# Nanobody substitutions against PqqD

The target was the pyrroloquinoline quinone biosynthesis peptide chaperone PqqD from Actinomycetes.

Target sequence: MDESSRPELTPHVRVTFDRVREQHLLLAPEAVSVLNPTGAAVLELCDGRRSVAEIVEELRGRYEHVPPDEVAQFLARLVGKRYLEVRDA

Starting nanobody, numbered sequentially along the chain: QVQLQESGGGLVQAGGSLRLSCAASGRTFSDYAMGWFRQAPGKEREFVAAITSFLGTTYDADSVKGRFAISRDNAKNTVYLQMNSLKPEDTAVYYCAAFKGVNGLTDPNAAAYWGQGTQVTVSS

Predicted structure:
């Protein structure tokens, strides 16, 4: 995924926290996926206004090591599953 | 540099289970994607499973999907391979590998560091 891309959760896709199981969840119309806390943190920044580069930089304020290629690959996979959309320049 | 040491191999009957461990030395374990590969006599080293460093995304070879599970514990600098429903075809030396990036996790030539290997033998 290009670092200038601005990912956003598609309509009807949400990140939430399940208090009973103490898990972050990605909720889509046809699926529920468990997210690691770092995956949830990435997706909370996917607002269509932040670029991938800005998402990585913001995460580096919270985490010691944020590998840009891993974040980009994660976001690209979710675009492929239609859980994210990308706003281009 | 990172050094990798596998353990937990051995002889097990078909249908049985084993858990492999790979202990890593070094302060940078949490920076590496980690993988398991295996090599049977006369065959090339083949991908088994991998797990990424930040997001913990897992990848499994089709031949082990549903039977093997990779996990990692960054506090202990250790990656695990839980092997269930073992078959004689799973007999191999199992190697732990570390990768500097997330590309080519199924390609043994992309690994930066290797362990010494642990033998797993599944008897019928």
């Amino acid at each position: 995924m290009d670092e200038s891309s601005r990912p956003e959760l598609t309509p009807h896709v949400r990140v939430t926290f399940d208090r009973v199981r103490e898990q972050h969840l990605l909720l889509a119309p046809e699926a529920v996926s468990v997210l690691n806390p770092t995956g949830a943190a990435v997706l909370e920044l996917c607002d269509g206004r932040r670029s991938v580069a800005e998402i990585v930089e913001e995460l580096r304020g919270r985490y010691e090591h944020v590998p840009p290629d891993e974040v980009a690959q994660f976001l690209a996979r979710l675009v492929g599953k239609r859980y994210l959309e990308v706003r281009d320049a | 540099q990172v050094q990798l040491q596998e353990s937990g191999g051995g002889l097990v009957q078909a249908g049985g289970s084993l858990r492999l461990s790979c202990a890593a030395s070094g302060r940078t374990f949490s920076d590496y994607a980690m993988g398991w590969f295996r090599q049977a006599p006369g065959k090339e080293r083949e991908f088994v499973a991998a797990i990424t460093s930040f997001l913990g995304t897992t990848y499994d070879a089709d031949s082990v999907k549903g039977r093997f599970a990779i996990s990692r514990d960054n506090a202990k600098n250790t990656v695990y391979l839980q092997m269930n429903s073992l078959k004689p075809e799973d007999t191999a030396v199992y190697y732990c590998a570390a990768f500097k990036g997330v590309n080519g996790l199924t390609d043994p030539n992309a690994a930066a560091y290797w362990g010494q290997g642990t033998q797993v033998t599944v008897s019928s």

All structures and binding outcomes described here were computed, and none was measured.

## Mutant 1: L to Y at position 55

The binder's L55, in CDR2, lay against target T38, E70 and F74, and its backbone hydrogen-bonded to N36 and E70. Tyrosine was predicted to be very harmful, and the starting design remained the running best. The mutant could not be placed reliably on the target. Either the larger ring or its hydroxyl may have suited the site poorly.

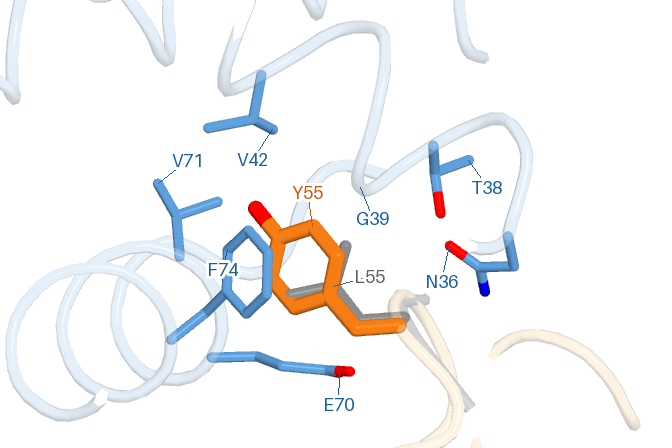
L to Y at position 55 near target T38, E70 and F74, with the old side chain gray, the new one orange and target residues blue. Dashes in these pictures mark polar contacts in a single prediction; the description keeps to bonds found in a majority of the models.

## Mutant 2: L to H at position 55

Histidine replaced the same leucine beside target T38, E70 and F74. This substitution was also predicted to be very harmful and was dropped. Again no dependable binding arrangement emerged. Histidine's ring nitrogens need hydrogen-bond partners, which a site that accepted leucine may not have supplied.

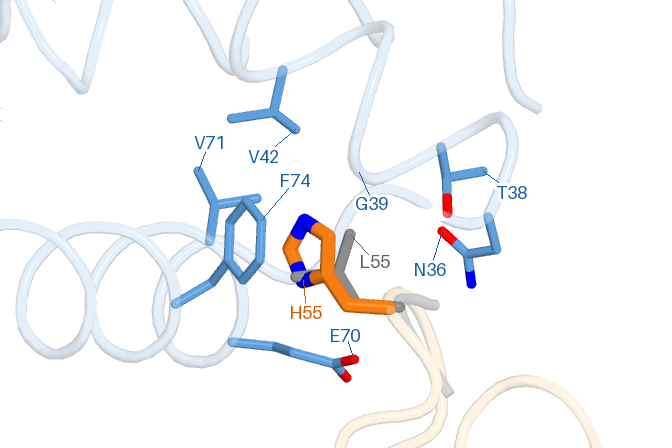
L to H at position 55, with target N36, T38, E70 and F74.

## Mutant 3: G to E at position 56

The binder's G56, in CDR2, only grazed target N36 and E70. Glutamate was predicted to be helpful, and this mutant became the running best. E56 stayed just as marginal to those residues, so the contacts did not explain the gain.

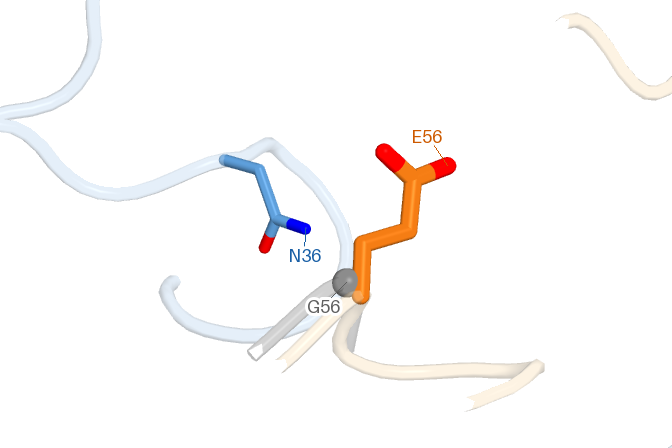
G to E at position 56, beside target N36.

## Mutant 4: S to N at position 53, V to G at position 102

The binder's S53, in CDR2, hydrogen-bonded to target E70, while V102, in CDR3, rested on D69 and E70. Together the substitutions were predicted to be harmful, and neither was kept. N53 merely brushed H65, P67 and E70, and G102 hardly reached D69 and Q73. Losing the hydrogen bond, the valine packing or both could have been responsible.

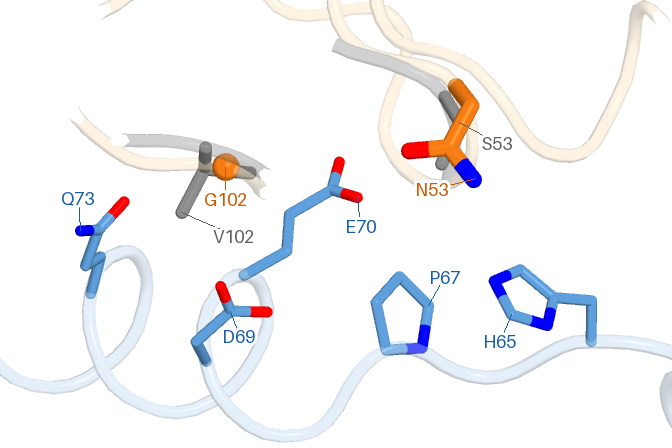
S to N at position 53 and V to G at position 102, with target H65, P67, D69, E70 and Q73.

## Mutant 5: L to F at position 55

Phenylalanine replaced the leucine that touched target T38, E70 and F74. The prediction was that it would be helpful, and F55 joined E56 in the running best.

F55 kept leucine's packing and backbone hydrogen bonds while also reaching G39, V42 and V71. The binder's F54 gained a backbone hydrogen bond to N36 and traded contact with V71 for E70, and V102 gained a backbone bond to Q73. The ring probably filled a hydrophobic pocket more completely than leucine had. That pointed to tyrosine's hydroxyl, rather than its ring, as the earlier problem.

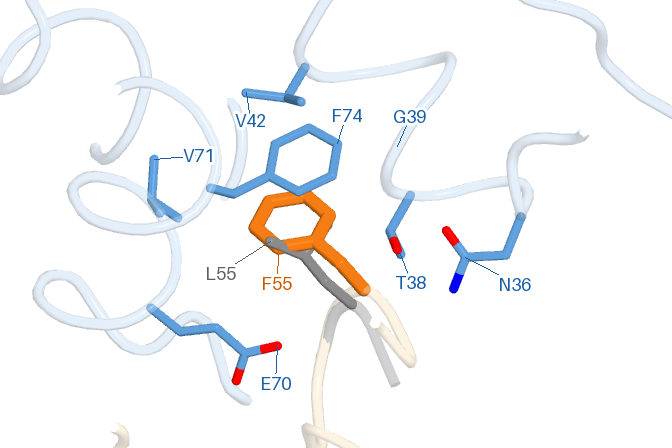
L to F at position 55, among target T38, G39, V42, V71 and F74.

## Mutant 6: F to Q at position 55

The binder's F55 occupied the pocket formed by target T38, G39, V42, E70, V71 and F74. Glutamine there was predicted to be very harmful, so F55 stayed. The modelled complex was too uncertain to yield contacts. As with tyrosine and histidine, the likely cost was burying a polar group among nonpolar ones.

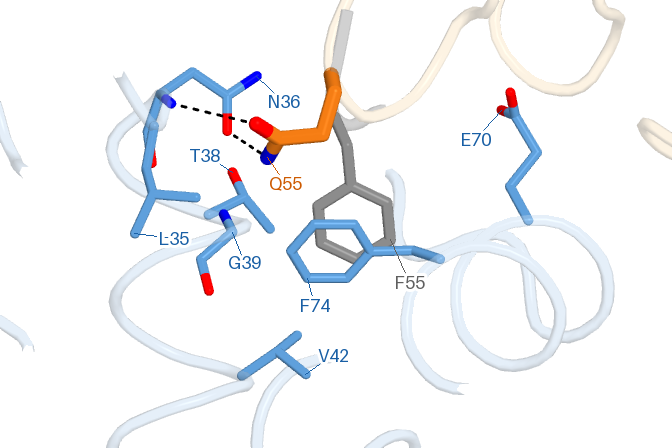
F to Q at position 55, with target T38, G39, V42 and F74.

## Mutant 7: G to S at position 101

The binder's G101, in CDR3, made only glancing contact with target D69. Serine was predicted to be harmless, ranking about level with the running best, which kept its glycine. S101 was equally peripheral, and its hydroxyl apparently found nothing useful to do.

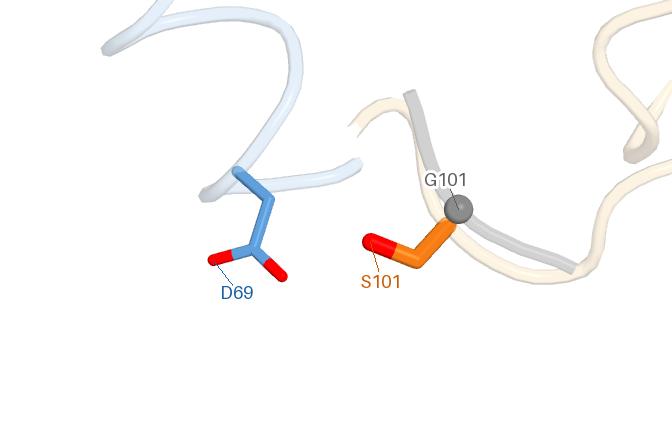
G to S at position 101, beside target D69.

## Mutant 8: F to Y at position 54

The binder's F54, in CDR2, sat against target T38, Y63, V66, P67 and E70, with backbone hydrogen bonds to N36, T38 and E70. Adding a hydroxyl was predicted to be harmful, and phenylalanine was retained. Y54 preserved the backbone bonds but lost Y63. The hydroxyl may have kept the ring from settling into this largely hydrophobic patch.

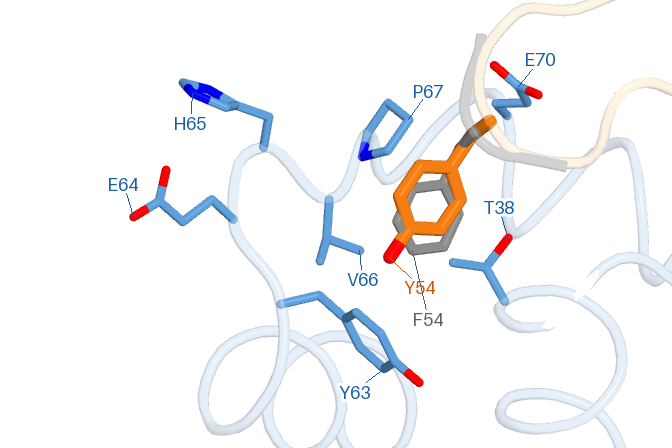
F to Y at position 54, with target T38, Y63, V66, P67 and E70.

## Mutant 9: D to N at position 31, F to I at position 54

In the running best, D31 of CDR1 scarcely touched target H65, while F54 spanned T38, Y63, V66, P67 and E70. The pair was predicted to be harmful and was set aside. N31 came to rest on H65, but I54 lost the packing on T38 and Y63 and the backbone bond to T38. Isoleucine's shorter reach was a plausible cause, although the two substitutions were not separated.

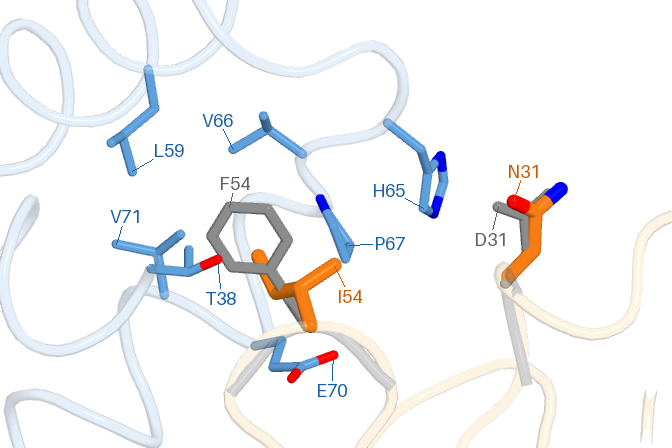
D to N at position 31 and F to I at position 54, with target T38, H65, V66, P67 and E70.

## Mutant 10: V to Q at position 102

The binder's V102 nestled against target D69, E70 and Q73, and its backbone hydrogen-bonded to Q73. Glutamine was predicted to be harmful, leaving the running best unchanged. Q102 lay on P67, D69 and E70, and its backbone bond shifted to D69. The longer, more flexible side chain seemed to fit less snugly than valine.

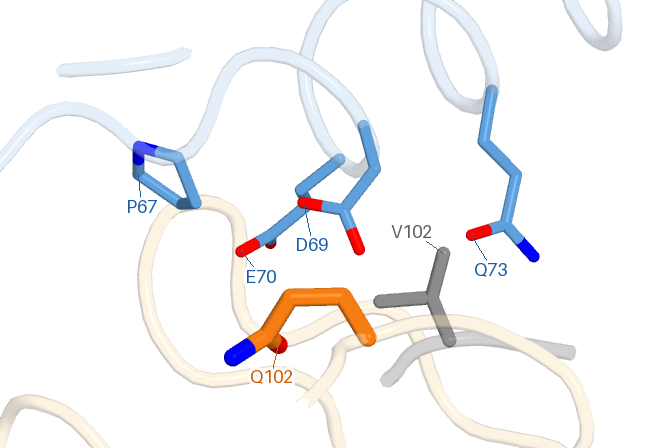
V to Q at position 102, with target P67, D69, E70 and Q73.

## Mutant 11: F to M at position 55, G to L at position 101

The binder's F55 filled the pocket around target G39, V42, V71 and F74, whereas G101 only skimmed D69. This combination was predicted to be harmful and was not carried forward.

M55 held every contact of the ring except G39, and L101 remained at the edge of D69. Elsewhere, the binder's D31 gained a hydrogen bond to H65, while F54 picked up L59 and V71 but lost its E70 packing and its backbone bond to N36. Flexible methionine may have filled the pocket less well, though a cost from L101 could not be excluded.

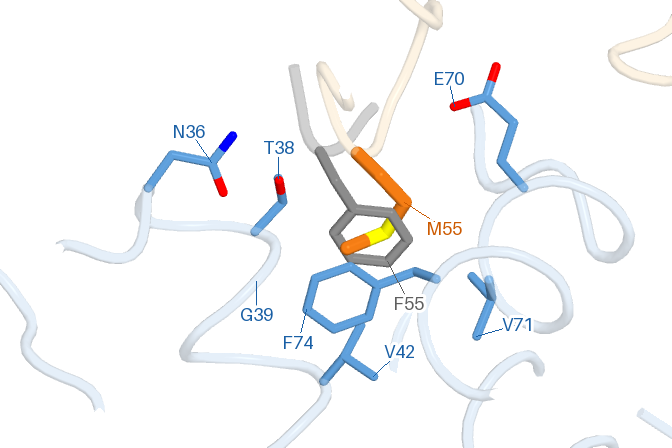
F to M at position 55, among target T38, G39, V42, V71 and F74.

## Mutant 12: V to N at position 102

Asparagine replaced the valine set against target D69, E70 and Q73. It too was predicted to be harmful, and V102 stayed. N102 hydrogen-bonded to D69 through both side chain and backbone and kept the backbone bond to Q73, but packed only against E70. The binder's N103 gained a bond to Q73, while F54 lost its backbone bond to N36. The new hydrogen bonds, which would compete with water, apparently did not repay the lost contacts.

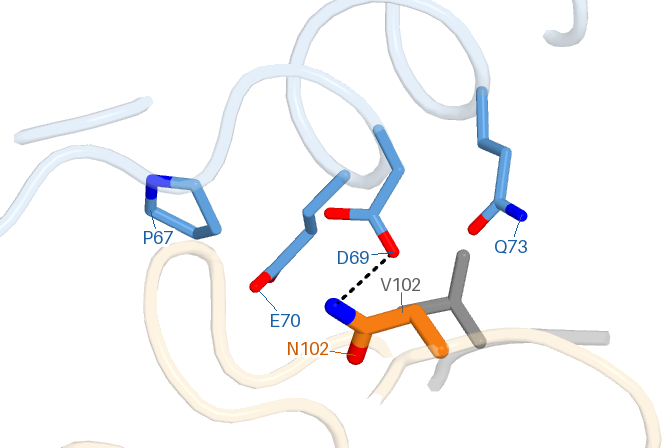
V to N at position 102, with target D69, E70 and Q73.

## Mutant 13: V to Y at position 102

The same valine, touching target D69, E70 and Q73, was exchanged for tyrosine. A harmful effect was predicted, so the running best held. Y102 hydrogen-bonded to E70 and kept the backbone bond to Q73, but its packing moved to P67 and E70. Like every other replacement here, it gave up part of valine's footprint, suggesting that compact shape mattered more than polar pairing.

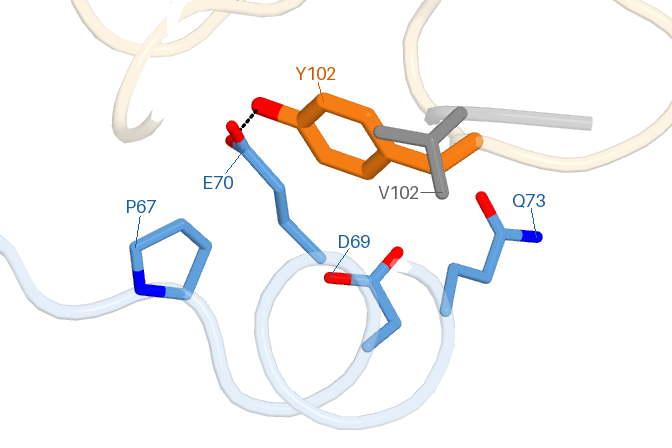
V to Y at position 102, with target P67, D69, E70 and Q73.

## Mutant 14: D to T at position 31, T to P at position 52

The binder's D31 was barely within reach of target H65, while T52, in CDR2, both touched and hydrogen-bonded to E70. The double substitution was predicted to be very harmful and was discarded. No trustworthy placement was obtained. Proline lacks threonine's hydroxyl and constrains the backbone, so it may have disrupted CDR2, but its effect was not isolated from that of T31.

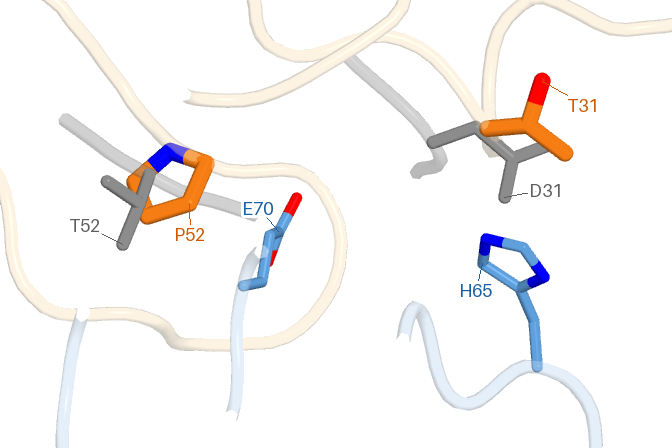
D to T at position 31 and T to P at position 52, with target H65 and E70.

## Mutant 15: D to R at position 31, S to F at position 53

The binder's D31 grazed target H65, and S53 hydrogen-bonded to E70 through side chain and backbone. The two substitutions were predicted to be helpful, and both entered the running best. R31 lay against H65 and hydrogen-bonded to it. F53 gave up serine's side-chain bond but kept the backbone one and covered H65 and P67. Fuller coverage of this target loop probably accounted for the gain, though neither substitution could be credited alone.

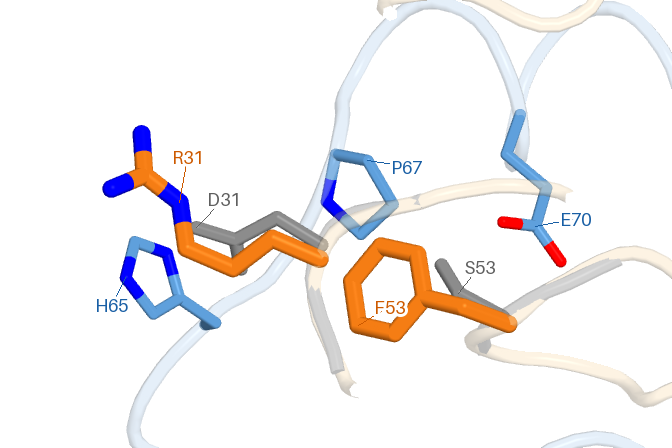
D to R at position 31 and S to F at position 53, with target H65, P67 and E70.

## Mutant 16: F to Y at position 53, G to V at position 101

The binder's F53 covered target H65 and P67, with a backbone bond to E70, and G101 lay at the fringe of D69. This pair was predicted to be harmless but offered no clear gain, so the running best stood. Both new residues reproduced the old contacts. Position 53 seemed to have room for a hydroxyl, unlike positions 54 and 55.

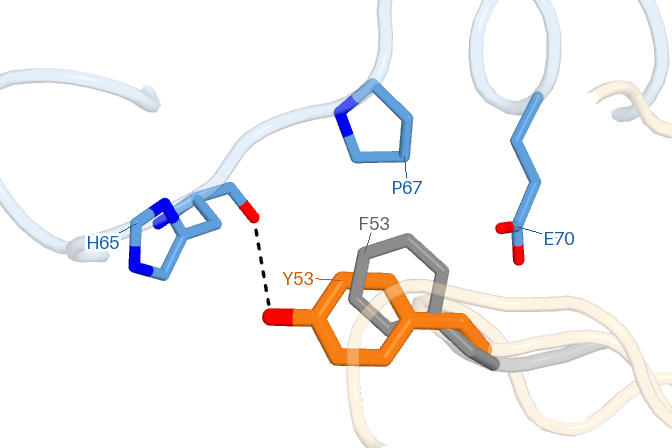
F to Y at position 53, with target H65, P67 and E70.

## Mutant 17: F to N at position 53

Asparagine replaced the ring that rested on target H65 and P67 and whose backbone bonded to E70. The substitution was predicted to be harmful, and F53 was kept. N53 lost all of those interactions and only brushed E70. Because this was a single change, it supported a contribution from the aromatic ring itself.

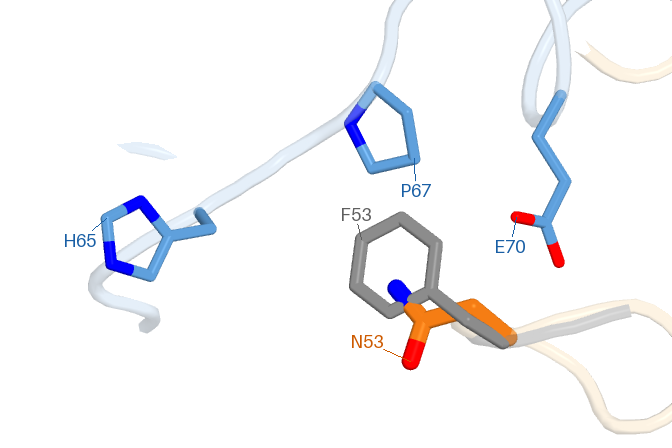
F to N at position 53, with target H65, P67 and E70.

## The best design and what the target favors

Mutant 15 was the best overall, carrying R31, F53, F55 and E56. It was predicted to bind far better than the starting design, and its interface was modelled with confidence.

Its sequence: QVQLQESGGGLVQAGGSLRLSCAASGRTFSRYAMGWFRQAPGKEREFVAAITFFFETTYDADSVKGRFAISRDNAKNTVYLQMNSLKPEDTAVYYCAAFKGVNGLTDPNAAAYWGQGTQVTVSS

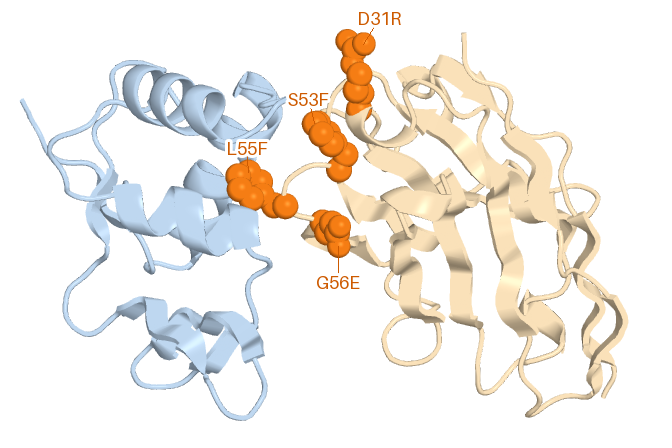
The whole final complex, with the target pale blue, the binder pale orange and the side chains that differ from the start as orange spheres.

The predictions favored an interface carried by three consecutive aromatic residues in the binder's CDR2. Position 55 did best with phenylalanine, in the pocket lined by target T38, G39, V42, V71 and F74. Position 54 also preferred phenylalanine, against Y63, V66 and P67. Position 53 took phenylalanine or, apparently, tyrosine over H65 and P67. All three backbones hydrogen-bonded to target E70, as did the binder's T52.

Around this core, the predictions favored compact valine at binder position 102, against target D69, E70 and Q73. They also favored glutamate at 56, for unclear reasons, and arginine at 31 beside target H65, although it was only introduced together with F53. Position 101 offered no evident gain.

They disfavored polar groups at position 55 most strongly, along with the pairing of P52 and T31. Tyrosine at 54, asparagine at 53 and larger or more polar residues at 102 were also predicted to weaken binding, in the last case even when they added hydrogen bonds.